Researcher: A methionine on one of the target's helices offers a greasy side chain to the binder, at a site that also includes two strand phenylalanines. The protein is a bacterial antibiotic biosynthesis monooxygenase, and the binder is a nanobody, numbered sequentially along its chain.

Target: MHSSQTGTQPVTVVITCTIQPDKLELARRELRAVIRQVMALEPACLGIRVHEDARAPNRWLIVEQWASEAAFTGPHMQQPHMQAFMQTAQTFLDGQADFGFWHETLAT

Starting nanobody: QLQLVESGGGLVQAGGSMRLSCAASGSISGYISGWHRQAPGKQRELVASILRENIYYDDSVKGRFTISRDNTKNTVYLQMNSLKVEDTAVYYCARLDIREFGKIYWGQGTQVTVSS

Here is the predicted structure of the unmutated complex.
Amino acid sequence: MHSSQTGTQPVTVVITCTIQPDKLELARRELRAVIRQVMALEPACLGIRVHEDARAPNRWLIVEQWASEAAFTGPHMQQPHMQAFMQTAQTFLDGQADFGFWHETLAT
Amino acid sequence: QLQLVESGGGLVQAGGSMRLSCAASGSISGYISGWHRQAPGKQRELVASILRENIYYDDSVKGRFTISRDNTKNTVYLQMNSLKVEDTAVYYCARLDIREFGKIYWGQGTQVTVSS
């Protein structure tokens, strides 16, 4: 009997954050660069969609599909490209990012 | 600043067991805790990580290593069983907070040497 099956099913990771207004172009460039690395190097990432709030473009909603929560919280967060990105992100974020883990129940 | 101190390393014969501990100077509750290792001439690699009930193991250690933690003691453990010579490495404890997009906080490392 496997008692550690947690984190083995697909997960949607929802991230919200606010970007310092004077750093928005830097943040856009850095995000595009790291997403290219994630898609190239991490097959457990199934897709990433980035949204800017329609009335406040420095407020972001990022929706990611991952093969499992453990792939996200384990190896993804500790990749060199993610560590480099997170180091730089401290210079352009306003406050903390919020992370949520969701299961998709309907898609059309 | 957060301090992470590993202990429990040393010399062990192949097939043996060893338990590593990582004491944190602050809370580990709600953070990703992990063990990495770096063998001579190799890149540091993630061995195991834990966030609440989400546990990851590298394929090379599944079934032999168990990560666990005690939030009241702010301590993370790595139980290593059926040790192999190729498990010889410096083992590093790590903690990171995905909410802050923070960098990994590293311990100083503890040597594990597995002799045949």
């Amino acid at each position: 009997m496997h008692s550690s099956q947690t984190g083995t099913q697909p997960v949607t990771v929802v991230i919200t954050c606010t970007i310092q207004p004077d750093k928005l172009e830097l943040a856009r460039r850095e995000l595009r660069a790291v997403i290219r690395q994630v898609m190239a190097l991490e097959p457990a990432c199934l897709g990433i969609r980035v949204h800017e709030d329609a009335r406040a473009p420095n407020r972001w909603l990022i929706v990611e599909q991952w093969a499992s929560e453990a792939a996200f919280t384990g190896p993804h967060m500790q990749q060199p490209h993610m560590q480099a990105f997170m180091q730089t992100a401290q210079t352009f974020l306003d406050g903390q990012a919020d992370f949520g883990f969701w299961h998709e129940t309907l898609a059309t | 600043q957060l301090q992470l101190v590993e202990s429990g390393g040393g010399l062990v014969q192949a097939g043996g067991s060893m338990r590593l501990s990582c004491a944190a100077s602050g809370s580990i509750s709600g953070y990703i805790s992990g063990w990495h290792r770096q063998a001579p001439g190799k890149q540091r690699e993630l061995v195991a990580s834990i966030l609440r009930e989400n546990i990851y193991y590298d394929d090379s250690v599944k079934g032999r290593f168990t990560i666990s933690r005690d939030n009241t003691k702010n301590t993370v453990y790595l139980q290593m069983n059926s040790l192999k010579v190729e498990d010889t490495a410096v083992y590093y404890c790590a903690r990171l907070d995905i909410r802050e997009f923070g960098k990994i906080y590293w311990g100083q490392g503890t040597q594990v040497t597995v002799s045949s």

Modeller: Every structure and binding outcome here comes from prediction, with nothing measured. That methionine is target M77, which meets the binder's I32, L96 and I98. Each mutant is compared with the reference, the best design so far.

Researcher: Binder I55, in CDR2, only grazes target A70. What does I55R do?

Modeller: It is predicted to be severely damaging. No reliable pose emerges, and so slight an original contact doesn't explain the loss.

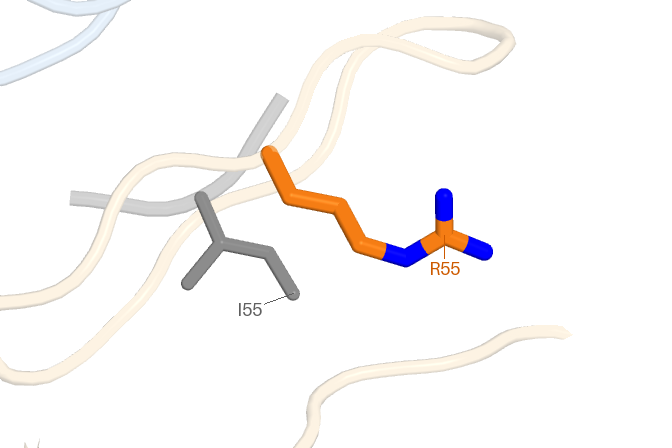
I55R, with the old side chain gray and the new one orange; target residues, blue in close-ups, are too distant to appear. Here and below, any dashes link polar atoms that lie close in one sampled model; the text goes by what most predictions agree on, which may be fewer bonds.

Researcher: Binder N54 hydrogen-bonds to target E69, while E100 in CDR3 brushes target Q90 and Q96. What about N54Y with E100T?

Modeller: The modelled interaction gets much weaker, and the binder's placement becomes uncertain. Tyrosine may be too bulky beside E69, though either change could be responsible.

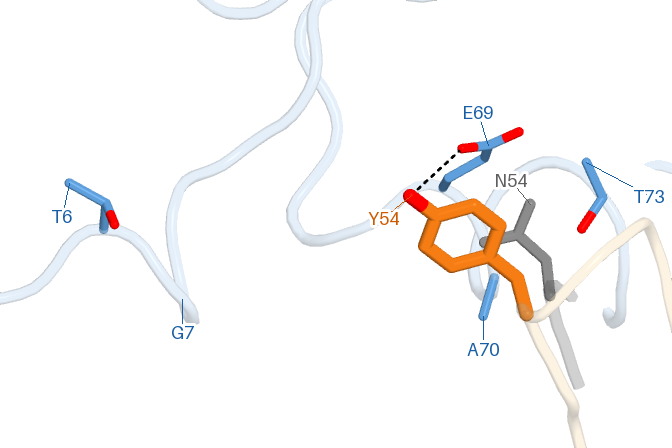
N54Y beside target T6, G7, E69, A70 and T73.

Researcher: Also in CDR2, L51 rests against target T73. Suppose L51Y comes with N54S, at the position facing target E69?

Modeller: That is predicted to boost binding, and both changes enter the reference. Y51 keeps T73 and reaches the target's F101, S54 preserves the hydrogen bond, and binder R99 gains contact with target Q96. The longer ring probably extends the packing while serine leaves it room, but neither change is isolated.

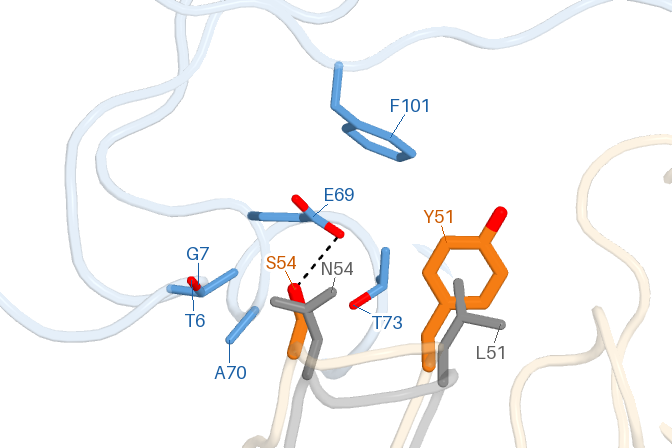
L51Y and N54S with target E69, A70, T73 and F101.

Researcher: The binder's own F101, in CDR3, lies among target M86, A89, L93, A97 and F99, its backbone hydrogen-bonded to target Q90. How does F101I fare?

Modeller: It is predicted to be tolerated, about level with the reference, which stays. Isoleucine retains M86, A89 and the backbone bond, while binder E53 and R99 lose target T6 and Q96. A smaller hydrophobic group apparently suffices here.

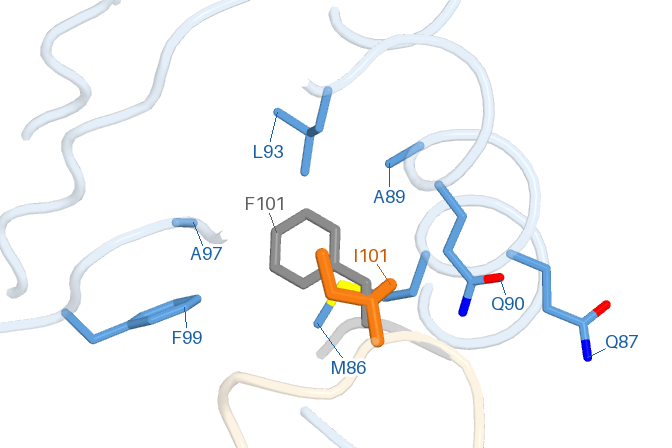
F101I among target M86, A89, Q90, L93, A97 and F99.

Researcher: Binder Y51 touches target T73 and F101, and binder Y56 leans on target P75. What happens with Y51D and Y56F?

Modeller: This mutant is far inferior by the score. F56 still meets P75, but D51 gives up the ring's packing and puts a negative charge near target E69. Binder R99 also loses target Q96. Repulsion is a plausible cause, although the missing hydroxyl at 56 may contribute.

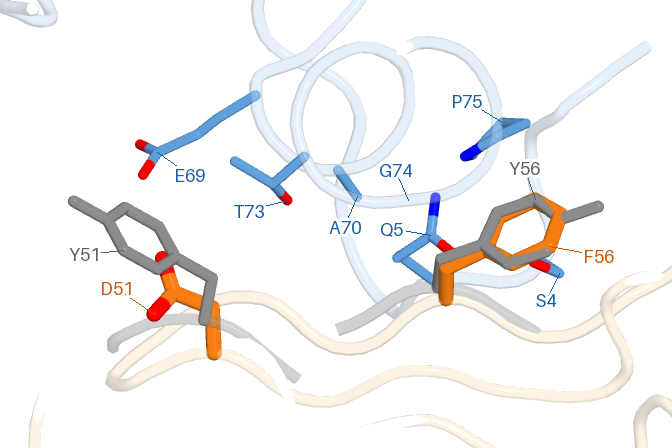
Y51D and Y56F near target E69, T73, G74 and P75.

Researcher: Take E53W, Y56L and E100Y together. The old residues touch target T6, P75 and, faintly, Q96, respectively.

Modeller: They are predicted to diminish binding sharply. Without a trustworthy pose, there are no contacts to show which change does the harm.

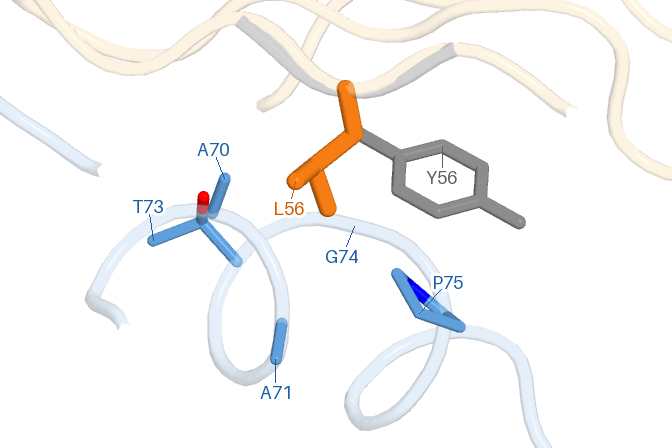
Y56L, with the mutant overlaid on the reference's pose, near target A70, T73, G74 and P75.

Researcher: In CDR3, I104 sits against target Q83. What comes of I104Q?

Modeller: The modelled interaction gets stronger, making this the reference. Q104 trades that contact for a hydrogen bond to target Q78. An amide can both donate and accept hydrogen bonds, so it likely suits this glutamine-lined patch better than a hydrocarbon does.

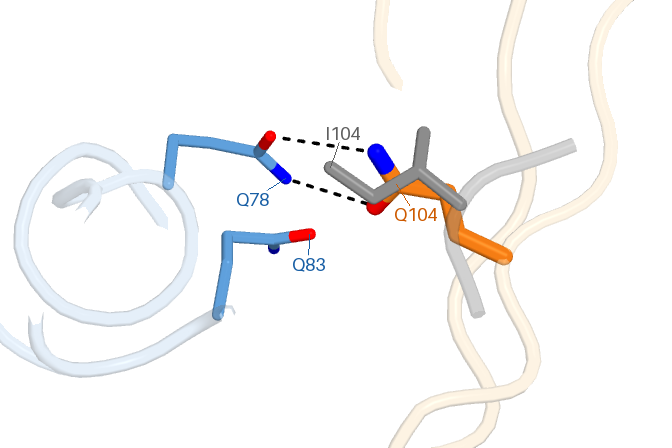
I104Q beside target Q78 and Q83.

Researcher: Binder F101 still occupies its hydrophobic patch around target M86 and L93. What does F101I do in this background?

Modeller: The predicted binding is essentially unchanged, and the reference keeps phenylalanine. I101 touches M86 and L93 and holds the backbone bond to target Q90, again suggesting that an aromatic ring is optional.

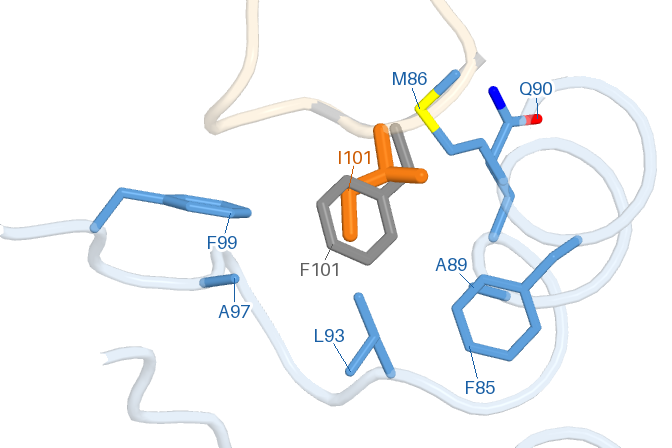
F101I with target F85, M86, A89, Q90, L93 and F99.

Researcher: And Q104F, replacing the side chain that hydrogen-bonds to target Q78?

Modeller: It is inferior by the score. F104 lies against target Q78 and Q83, and binder F101 picks up target F85, but the hydrogen bond is gone. Added packing seems a poor substitute for that polar partnership.

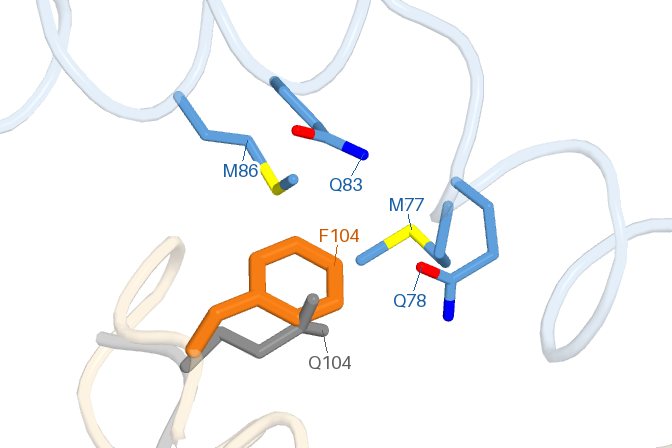
Q104F near target M77, Q78, Q83 and M86.

Researcher: Back in CDR2, Y56 rests on target P75. How does Y56V do alone?

Modeller: It is predicted to be highly damaging. Valine touches target A70, G74 and P75, while binder framework residue L46 loses P75. Aromatic rings often stack well on proline, so I infer that a broad, flat face matters more here than having extra neighbours.

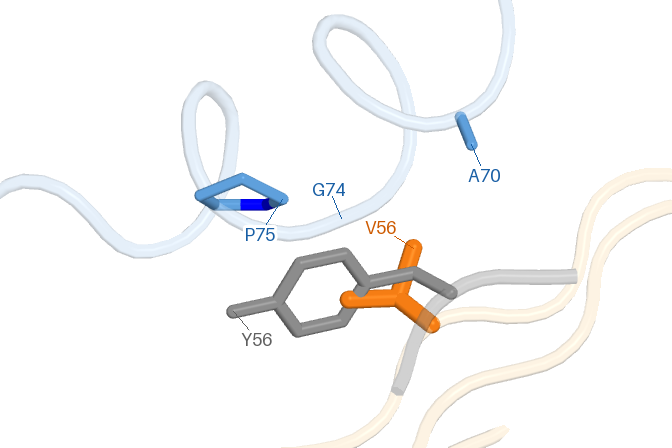
Y56V beside target A70, G74 and P75.

Researcher: Binder R99 contacts target Q96, and binder F101 covers the patch around target M86, L93 and F99. What about R99T with F101K?

Modeller: The modelled interaction gets weaker. T99 keeps Q96 and binder I32 gains target M77, but K101 retains only the backbone bond to target Q90. A charged side chain probably suits that greasy patch poorly, though the threonine may share the blame.

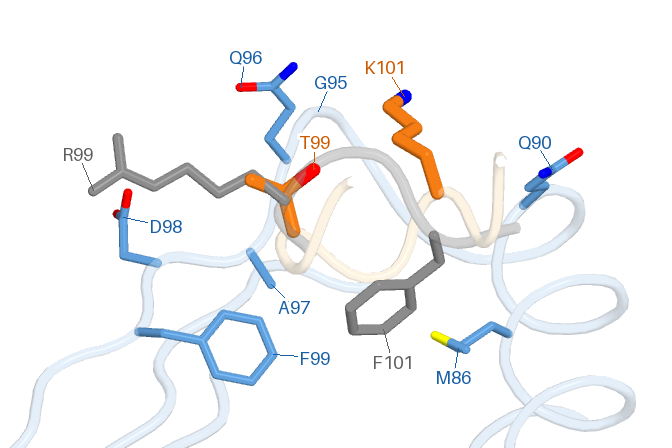
R99T and F101K with target M86, Q90, Q96, A97 and F99.

Researcher: Consider S49A, G102P and Q104F. Binder S49 skims target T73 and G74, G102 skims target M86, Q87 and Q90, and Q104 bonds to target Q78.

Modeller: Together they are predicted to diminish binding greatly. A49 stays marginal, P102 presses against target M86, A89, Q90 and L93, and F104 touches Q78 without bonding. Binder H36 gains a hydrogen bond to Q78 and I32 gains target M77, while R99 loses target Q96. Q104F is already unfavorable alone, and proline may add strain to the loop.

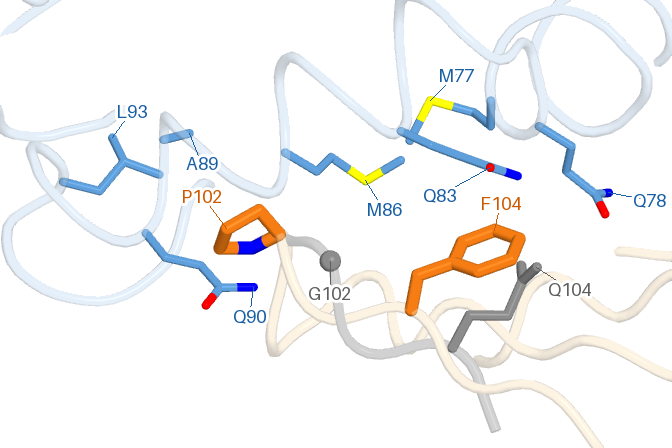
G102P and Q104F among target Q78, Q83, M86, A89, Q90 and L93.

Researcher: In CDR3, L96 touches target M77, I98 touches target M77 and F99, and F101 sits by target M86 and L93. What do L96M, I98L and F101I give?

Modeller: The combination is predicted to be advantageous and becomes the reference. M96 keeps M77, while L98 meets target M77, F99 and F101. I101 contacts target M86, L93 and F99 with its backbone bond intact, and binder S54 gains target A70. The reshaped hydrophobic surface may fit more snugly. Since F101I alone is neutral, the gain presumably involves at least one of the other changes.

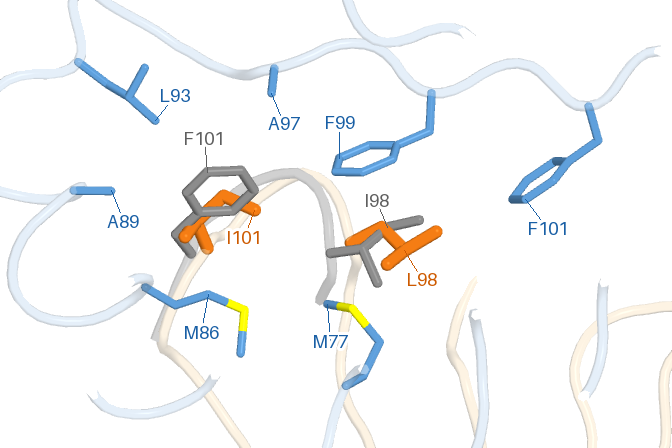
I98L and F101I against target M77, M86, L93, F99 and F101.

Researcher: Binder I101 now holds those contacts, whereas K103 hardly reaches target Q90. How about I101K with K103H?

Modeller: The pair is inferior by the score. K101 lies along target Q90 and L93 but loses M86, F99 and the backbone bond, and H103 finds no lasting partner. Lysine again looks ill-suited to this patch, though it never appears as a lone change.

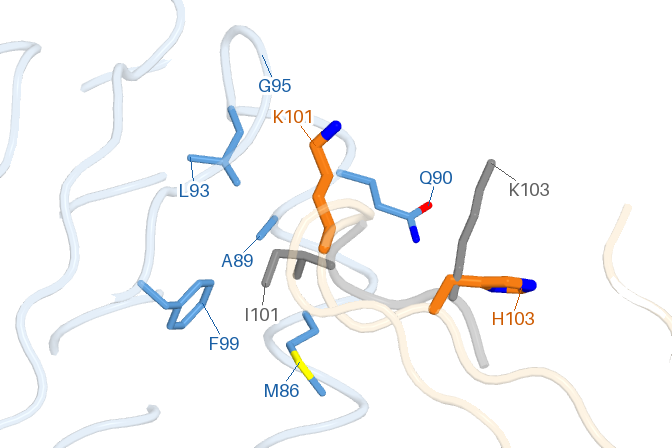
I101K and K103H near target M86, Q90, L93 and F99.

Researcher: What of E53L, S54H and L98I? Binder E53 touches target T6, S54 meets target E69 and A70, and L98 spans target M77, F99 and F101.

Modeller: The modelled interaction becomes far weaker. L53 has no stable contact, and I98 only brushes the two phenylalanines, although H54 keeps A70 and the bond to E69. Looser packing may be responsible, but earlier references also carry isoleucine at 98, so the CDR2 changes could matter as much.

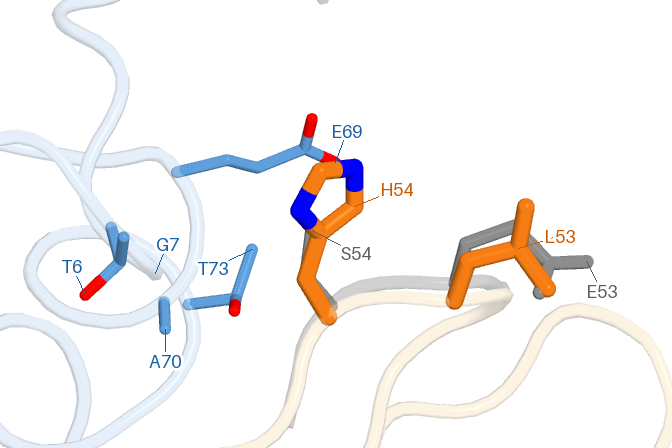
E53L and S54H beside target T6, G7, E69, A70 and T73.

Researcher: Binder S49 lightly touches target T73 and G74, M96 meets target M77, and R99 meets target Q96. What follows from S49A, M96I and R99S?

Modeller: They are predicted to be damaging. A49 grazes G74, I96 and S99 keep their partners, and hydrogen bonds appear between the backbones of S99 and target A97, and between binder Q104 and target Q83. These contacts don't account for the decline.

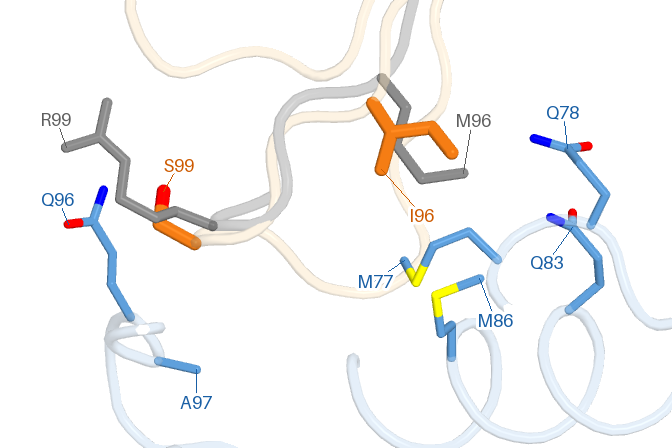
M96I and R99S with target M77, Q78, Q83, Q96 and A97.

Researcher: And Y51W, S54N and R99F? Binder Y51 rests on target T73 and F101, S54 on target E69 and A70, and R99 on target Q96.

Modeller: By the score, this mutant is greatly inferior. W51 keeps both partners, N54 bonds to E69 but loses A70, and binder F99 touches target F99 while its backbone bonds to Q96. Enlarging both 51 and 54 might crowd CDR2, but the contacts offer no clear cause.

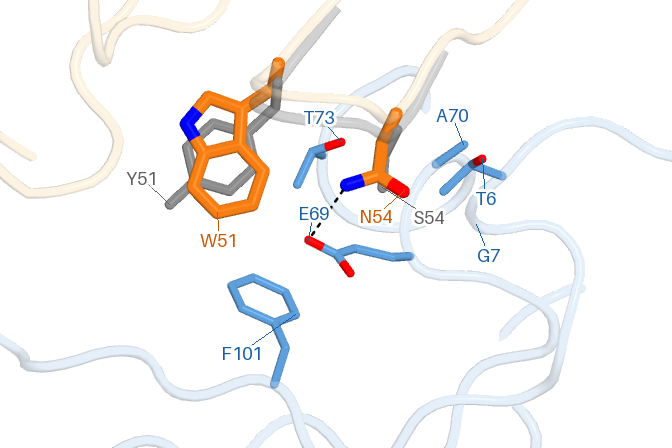
Y51W and S54N near target E69, A70, T73 and F101.

Researcher: Which design comes out best overall?

Modeller: The reference carrying L51Y, N54S, L96M, I98L, F101I and I104Q. It is far superior to the start by the score, and its interface is confidently predicted.

Its sequence: QLQLVESGGGLVQAGGSMRLSCAASGSISGYISGWHRQAPGKQRELVASIYRESIYYDDSVKGRFTISRDNTKNTVYLQMNSLKVEDTAVYYCARMDLREIGKQYWGQGTQVTVSS

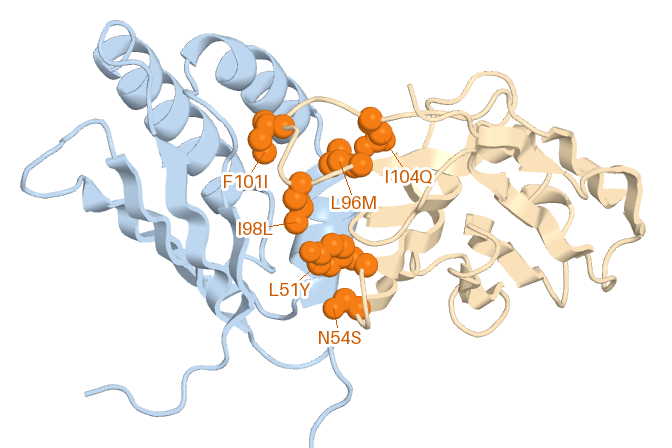
The whole final complex, with the target pale blue, the binder pale orange and side chains that differ from the start as orange spheres.

Researcher: What does this target want from a binder?

Modeller: The predictions favor a hydrophobic CDR3 surface with polar partners at its edges. Binder M96 and L98 cover target M77, with L98 extending to target F99 and F101. Binder position 101 takes isoleucine or phenylalanine against target M86 and L93, its backbone bonded to target Q90. At binder 104, a glutamine bonding to target Q78 is preferred over isoleucine or phenylalanine.

In CDR2, they favor tyrosine at 51 over target T73 and F101, paired with a small hydrogen-bonding serine at 54 beside target E69, and tyrosine at 56 on target P75. They argue against arginine at binder 55 and valine at 56. Less certainly, because those changes come in combinations, they also argue against negative charge at 51, bulk at 54, lysine at 101 and proline at 102.